The target is a POTRA domain-containing protein from Tenacibaculum sp. SG-28.

Target sequence: MRLFKNIGITTLLFLISSLLSAQEYNLKLSAKDNLDRQVLKSITHKNKFKTETALLLEFEKIEAILKRKGYFNYQYTTTKNRNTFTYKFTLQKKQT

Starting minibinder: DPLFELVVLPGGKAEYTDKNGVVKIDLKKGIADIRYKDKDYVIELPDEMLEQAKKHKEFTFTVRAKGDNLVLTFTFPEDPDLSVSLPVNVANQ

This is the structural model for those sequences.
Amino acid sequence: MRLFKNIGITTLLFLISSLLSAQEYNLKLSAKDNLDRQVLKSITHKNKFKTETALLLEFEKIEAILKRKGYFNYQYTTTKNRNTFTYKFTLQKKQT
Amino acid sequence: DPLFELVVLPGGKAEYTDKNGVVKIDLKKGIADIRYKDKDYVIELPDEMLEQAKKHKEFTFTVRAKGDNLVLTFTFPEDPDLSVSLPVNVANQ
Repeated sequence: MRLFKNIGITTLLFLISSLLSAQEYNLKLSAKDNLDRQVLKSITHKNKFKTETALLLEFEKIEAILKRKGYFNYQYTTTKNRNTFTYKFTLQKKQT
Repeated sequence: DPLFELVVLPGGKAEYTDKNGVVKIDLKKGIADIRYKDKDYVIELPDEMLEQAKKHKEFTFTVRAKGDNLVLTFTFPEDPDLSVSLPVNVANQ
């Protein structure tokens, strides 16, 4: 019976460890307007992070890229659901 | 620490006043009015915030200063993992 008990405990610990190692923050970009979605898709960025701070730093880089592309008056909302951050953009007209 | 924090109940209106100013919210009009540092801001609430507010029995409305922005946030006691935020630029040169 000791062998079955050890197998059960090891399996439970492994499952708990798998859940903890799967903990991650997710970054999503979206927009209602199709042209805005196409612009957002053109931005290379990370989607998964170990910390919220790392996600927020990546978002700052995304904002810098938008400004470099000529989008200075964009608006967005942030929806946080657990560890998933979704930024929904309205990019406005590109400036030259 | 938020500048303003208030609970919005069914009916969709709330107002809060303290030393930092005044905040009002009216979900039927879809607006928030903020008096901060002797200036008035009328903010149209985006669809994402309005739709989440309508889905919940109540929510907490907070306003925080972050750099050149006021950040308006809804949080939900019934769904504590969810929040929706809007940054509003309030910098005057």

All structures and outcomes here come from computed predictions of the interface, not from measurements of binding.

## Positions 82 and 83

Binder Leu82 rests against target Asn81, while binder Ser83 shares a backbone hydrogen bond with target Lys80. What happens with Leu82→Trp and Ser83→Gln?

The variant is far less likely to bind, by the model, and has no reliable placement on the target. Either larger side chain might crowd the paired strands.

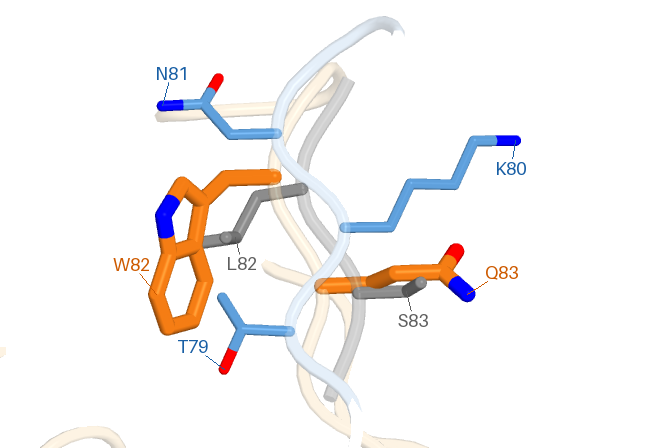
Leu82→Trp and Ser83→Gln, with old side chains gray, new ones orange, and target Thr79, Lys80 and Asn81 blue. In every panel, a dashed line is a polar contact in that particular model; the description keeps to bonds found in a majority of the models.

## Positions 48, 82 and 85

Binder Glu48 forms a salt bridge with target Lys88, and binder Ser85 pairs backbones with target Thr78. How do Glu48→Ser and Ser85→Phe fare, together with Leu82→Tyr beside target Asn81?

The variant ranks far lower, with no dependable complex. The lost charge or the added aromatic bulk could be responsible.

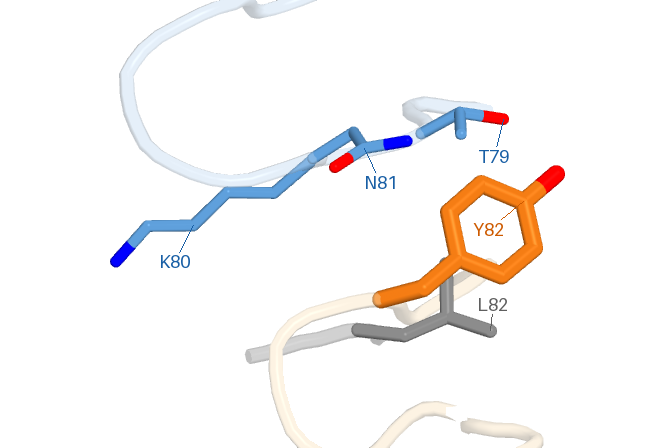
Leu82→Tyr beside target Thr79, Lys80 and Asn81.

## Positions 46, 82 and 87

Binder Pro46, Leu82 and Pro87 lie against target Thr77, Asn81 and Tyr76, respectively. What follows from Pro46→Ala, Leu82→Gly and Pro87→Ser?

Together they are predicted to weaken binding greatly, leaving the binder's position uncertain. Removing two prolines and adding a glycine probably loosens the backbone while shrinking the contact surface.

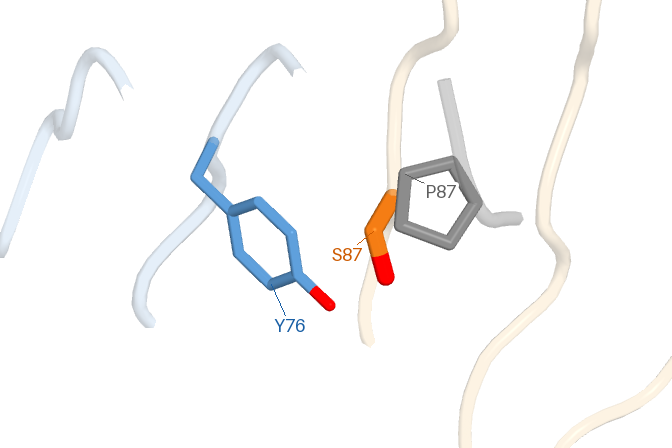
Pro87→Ser beside target Tyr76.

## Positions 84 and 85

Binder Val84 only grazes target Thr78 and Thr79, while its neighbour Ser85 bonds to the backbone of target Thr78. What do Val84→Ala and Ser85→Thr do?

They give a much poorer predicted binder that cannot be placed with confidence. Alanine favors strands less than valine does, and threonine's extra methyl may fit badly, but the two effects cannot be separated.

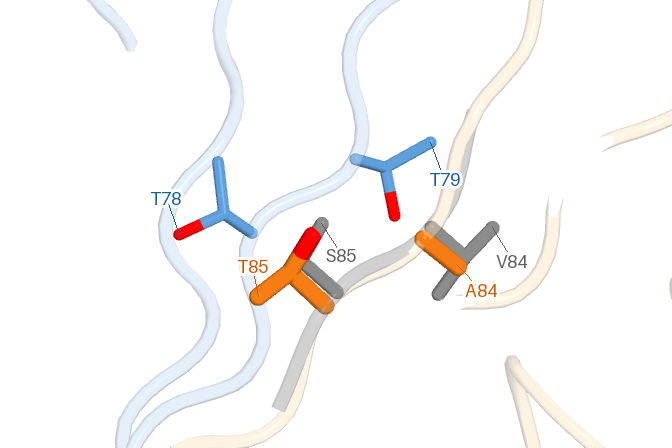
Val84→Ala and Ser85→Thr beside target Thr78 and Thr79.

## Positions 48 and 84

Glu48→Phe replaces the partner of target Lys88, and Val84→Arg alters the light contact with target Thr78 and Thr79. Where does this pair rank?

It ranks far lower than the parent, and no clear interface emerges. Phenylalanine cannot form the salt bridge, and arginine may be too long or too charged for valine's place.

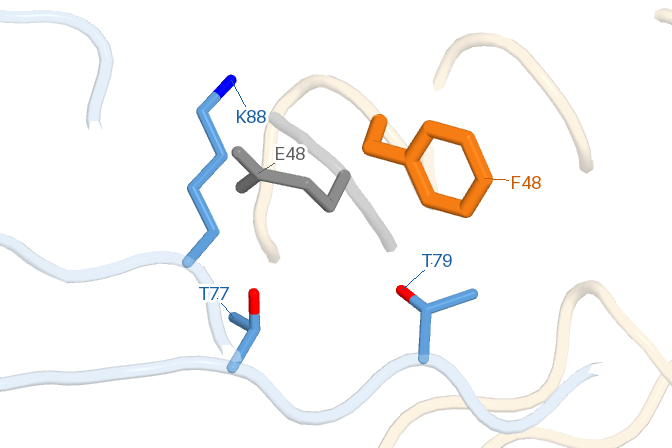
Glu48→Phe, overlaid on the parent's pose, with target Thr77, Thr79 and Lys88.

## Prolines at 48 and 84

What if the same partners of target Lys88, Thr78 and Thr79 instead undergo Glu48→Pro and Val84→Pro?

The variant is predicted to bind far worse, with no trustworthy arrangement of the chains. Proline lacks a backbone NH, so it may disturb both the binder helix containing position 48 and the strand containing position 84.

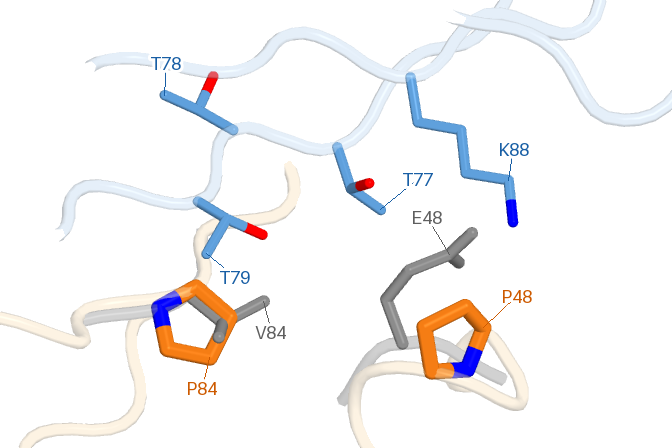
Glu48→Pro and Val84→Pro, overlaid on the parent's pose, with target Thr77, Thr78, Thr79 and Lys88.

## Positions 16 and 86

Binder Tyr16 has no consistent contact with the target, and binder Leu86 just brushes target Tyr76 and Thr77. What comes of Tyr16→Glu and Leu86→Val?

The variant is a better predicted binder and becomes the parent. Its contacts at both positions are unchanged, so they do not explain the gain.

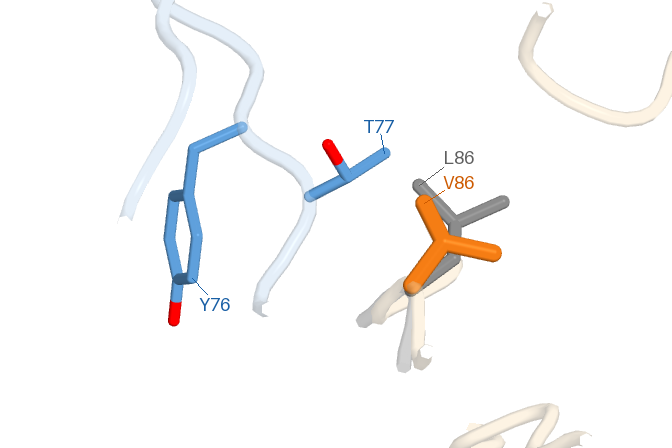
Leu86→Val beside target Tyr76 and Thr77.

## Positions 48, 81 and 86

Binder Asp81 holds target Arg82 through a backbone hydrogen bond, packing and a salt bridge. How does Asp81→Glu fare alongside Glu48→Lys, facing target Lys88, and Val86→Ala, near target Tyr76 and Thr77?

The model finds binding much less likely and settles on no placement. Binder Lys48 may repel target Lys88, though the longer acid or the smaller strand residue could also matter.

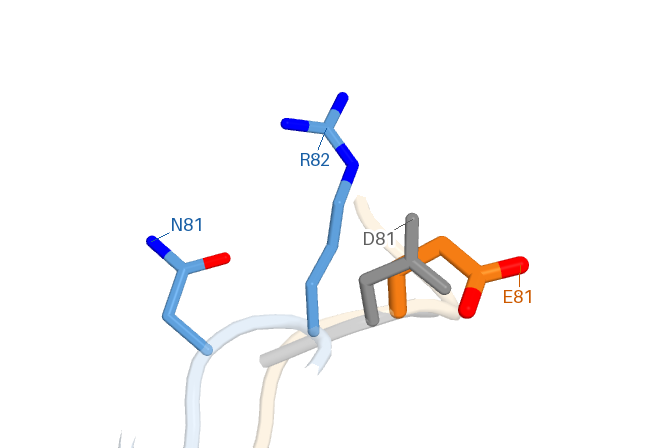
Asp81→Glu, overlaid on the parent's pose, with target Asn81 and Arg82.

## Positions 48, 81 and 83

Binder Glu48 and Asp81 pair their charges with target Lys88 and Arg82, and binder Ser83 bonds to the backbone of target Lys80. What about Glu48→Asp, Asp81→Ser and Ser83→Met?

This variant ranks lower. In the binder, Asp48 keeps its salt bridge and hydrogen-bonds to target Thr77, while Met83 keeps its backbone bond and leans on target Lys80. Binder Ser81 retains backbone bonding and packing with target Arg82 but loses the salt bridge, which may outweigh the additions.

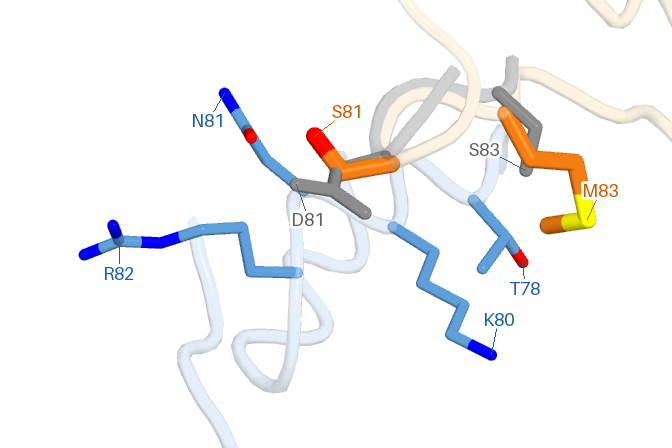
Asp81→Ser and Ser83→Met with target Thr78, Lys80, Asn81 and Arg82.

## Positions 12, 18 and 87

Binder Gly12 and Asp18 make no lasting target contact, while binder Pro87 sits against target Tyr76. Do Gly12→Ala, Asp18→Asn and Pro87→Asn help or hurt?

They are predicted to weaken binding. Yet binder Asn87 stays against target Tyr76 and gains hydrogen bonding to it, including between backbones. The contacts do not explain the decline, which might arise within the binder's fold.

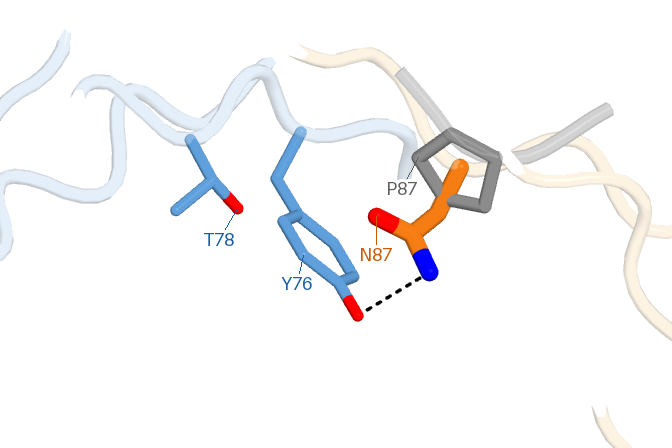
Pro87→Asn with target Tyr76 and Thr78.

## Positions 46 and 83

Binder Pro46 touches target Thr77, and binder Ser83 pairs backbones with target Lys80. How do Pro46→Ile and Ser83→Gln compare with the parent?

The variant is a far poorer predicted binder, without a credible bound structure. Both variants carrying Gln83 fall sharply, which casts suspicion on it, although neither tests it alone.

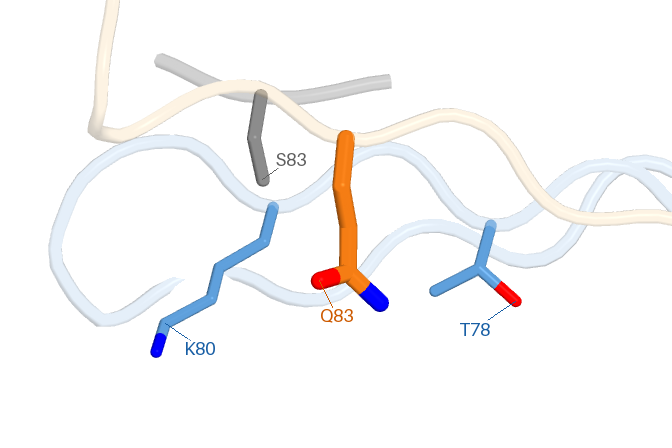
Ser83→Gln beside target Thr78 and Lys80.

## Positions 48 and 81

Glu48→Tyr and Asp81→Thr put hydroxyl-bearing side chains in place of the acids paired with target Lys88 and Arg82. What is the effect?

Predicted binding is much worse, and the interface is left undefined. Losing both salt bridges at once is a plausible cause.

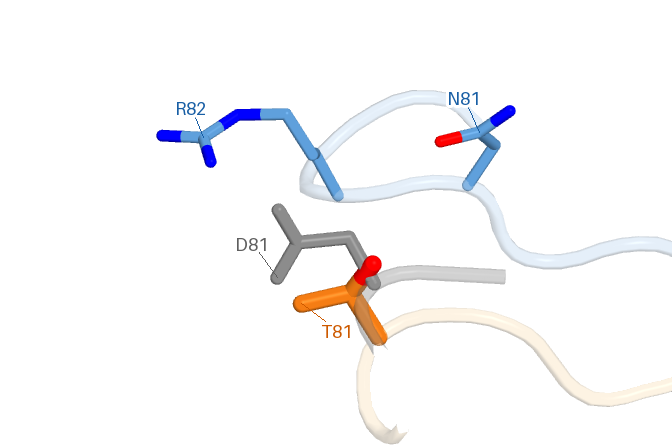
Asp81→Thr beside target Asn81 and Arg82.

## Positions 36 and 87

Binder Tyr36 has no regular partner on the target, whereas binder Pro87 meets target Tyr76. Where do Tyr36→Asp and Pro87→Thr lead?

The variant ranks higher and is the new parent. Binder Thr87 keeps the packing and adds a backbone hydrogen bond with target Tyr76. Binder Val88 now rests on target Gln75, binder Pro46 eases off target Thr77, and binder Asp36 stays unengaged. Threonine may extend the strand pairing, since it offers the NH that proline lacks and suits strands better than asparagine or serine, but Asp36 could contribute too.

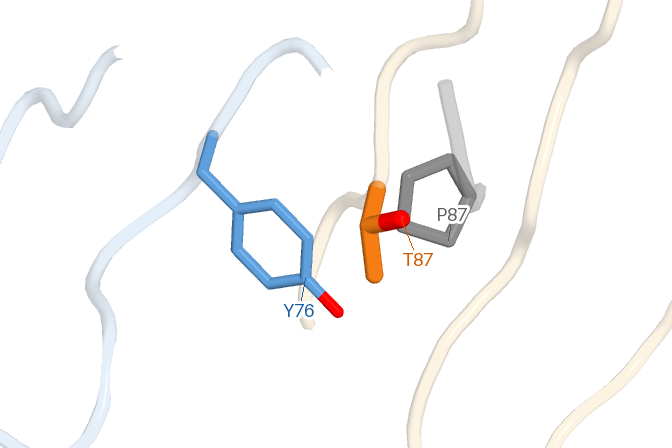
Pro87→Thr beside target Tyr76.

## Positions 48 and 86

Binder Glu48 still bridges to target Lys88, and binder Val86 skims target Gln75, Tyr76 and Thr77. What results from Glu48→Thr and Val86→Leu?

The variant ranks about level, so the parent stays. Binder Thr48 only brushes target Thr77, Thr79 and Lys88, binder Leu86 matches valine's contacts, and binder Pro46 returns to target Thr77. The salt bridge appears dispensable here, unless the other differences compensate.

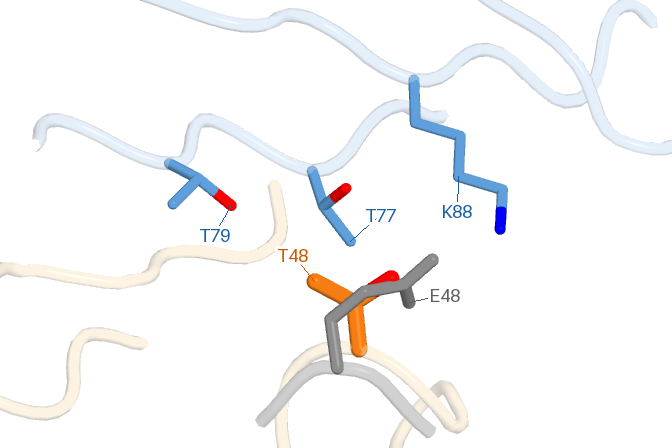
Glu48→Thr with target Thr77, Thr79 and Lys88.

## Positions 85 and 88

Binder Ser85 pairs backbones with target Thr78, and binder Val88 lies against target Gln75. How does the model judge Ser85→His and Val88→Arg?

It finds the variant far less likely to bind and cannot position it reliably. Every larger residue tried at binder position 85 accompanies a steep fall, suggesting limited room, though arginine may also spoil valine's packing.

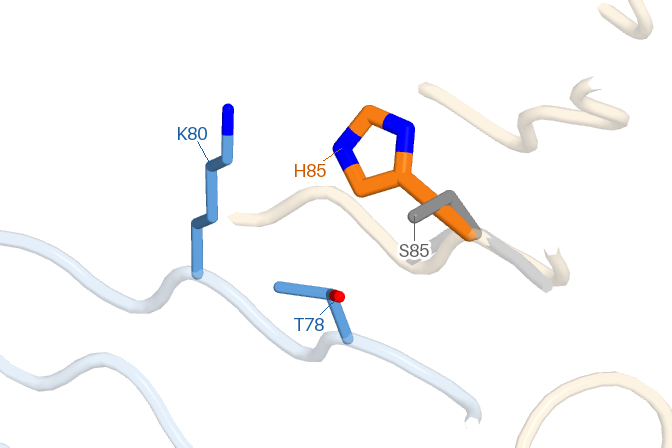
Ser85→His beside target Thr78 and Lys80.

## Positions 13, 48 and 75

Binder Lys13 and Thr75 lack persistent target contacts, unlike binder Glu48, which pairs with target Lys88. What happens with Lys13→Ser, Glu48→Thr and Thr75→Ile?

The variant is predicted to bind worse. Binder Thr48 grazes target Thr77 and Thr79 and loses target Lys88. Because Thr48 is tolerated alongside Leu86, the drop probably depends on the accompanying residues.

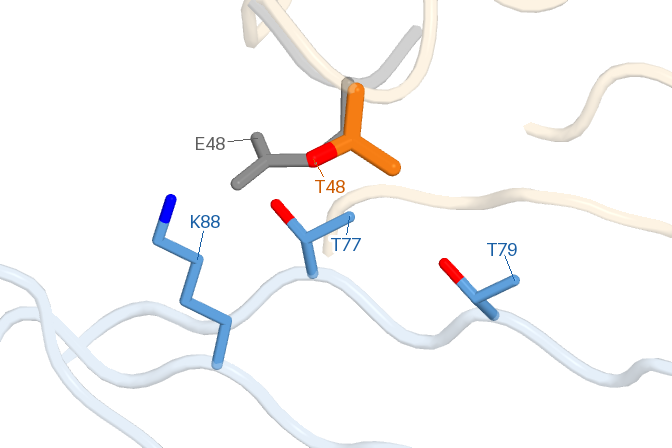
Glu48→Thr beside target Thr77, Thr79 and Lys88.

## Positions 32, 46 and 86

In the binder, Ala32 has no stable target contact, Pro46 lightly touches target Thr77, and Val86 skims target Gln75, Tyr76 and Thr77. How do Ala32→Val, Pro46→Ser and Val86→Leu fare?

They are predicted to strengthen binding and are kept. Binder Ser46 hydrogen-bonds to target Thr77, and binder Asn92 gains a hydrogen bond to target Asn73, while contacts at binder positions 32 and 86 are unchanged. Serine's hydroxyl, absent from proline, alanine and isoleucine, plausibly suits the polar threonine, though no variant isolates it.

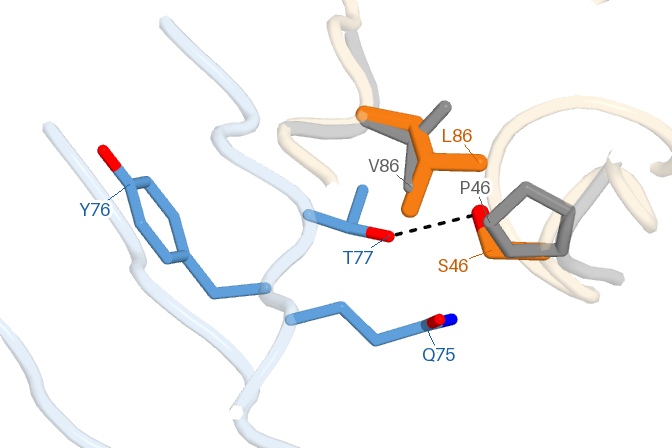
Val86→Leu and Pro46→Ser with target Gln75, Tyr76 and Thr77.

## What the predictions favor

The best design overall is this last variant: DPLFELVVLPGGKAEETDKNGVVKIDLKKGIVDIRDKDKDYVIELSDEMLEQAKKHKEFTFTVRAKGDNLVLTFTFPEDPDLSVSLTVNVANQ

It carries Tyr16→Glu, Ala32→Val, Tyr36→Asp, Pro46→Ser and Pro87→Thr, with position 86 back to leucine. It ranks far higher than the start, and its interface is confidently predicted.

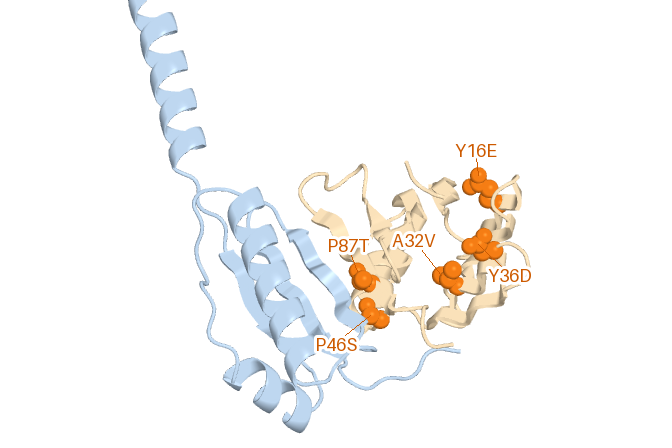
The final complex, with the target pale blue, the binder pale orange, and side chains that differ from the start as orange spheres.

The predictions favor a binder that pairs along the target's strand, with backbone hydrogen bonds from binder Asp81, Ser83, Ser85 and Thr87 to target Arg82, Lys80, Thr78 and Tyr76, respectively. Along this binder segment, they favor small serines at 83 and 85, valine at 84, valine or leucine at 86, and threonine at 87. Binder Leu82 and Val88 supply moderately sized nonpolar side chains against target Asn81 and Gln75.

Polar contacts surround that pairing. Binder Asp81 and Glu48 complement the positive target Arg82 and Lys88, though the second salt bridge seems less essential. Binder Ser46, Asn89 and Asn92 hydrogen-bond to target Thr77, the backbone of target Phe72 and target Asn73, respectively.

The predictions disfavor aromatics or glycine at binder position 82, larger residues at 83 and 85, alanine, arginine or proline in place of the strand's valines, and the removal of both acids. Since the changes always come in groups, these preferences are inferences, and added contacts alone do not ensure a better predicted binder.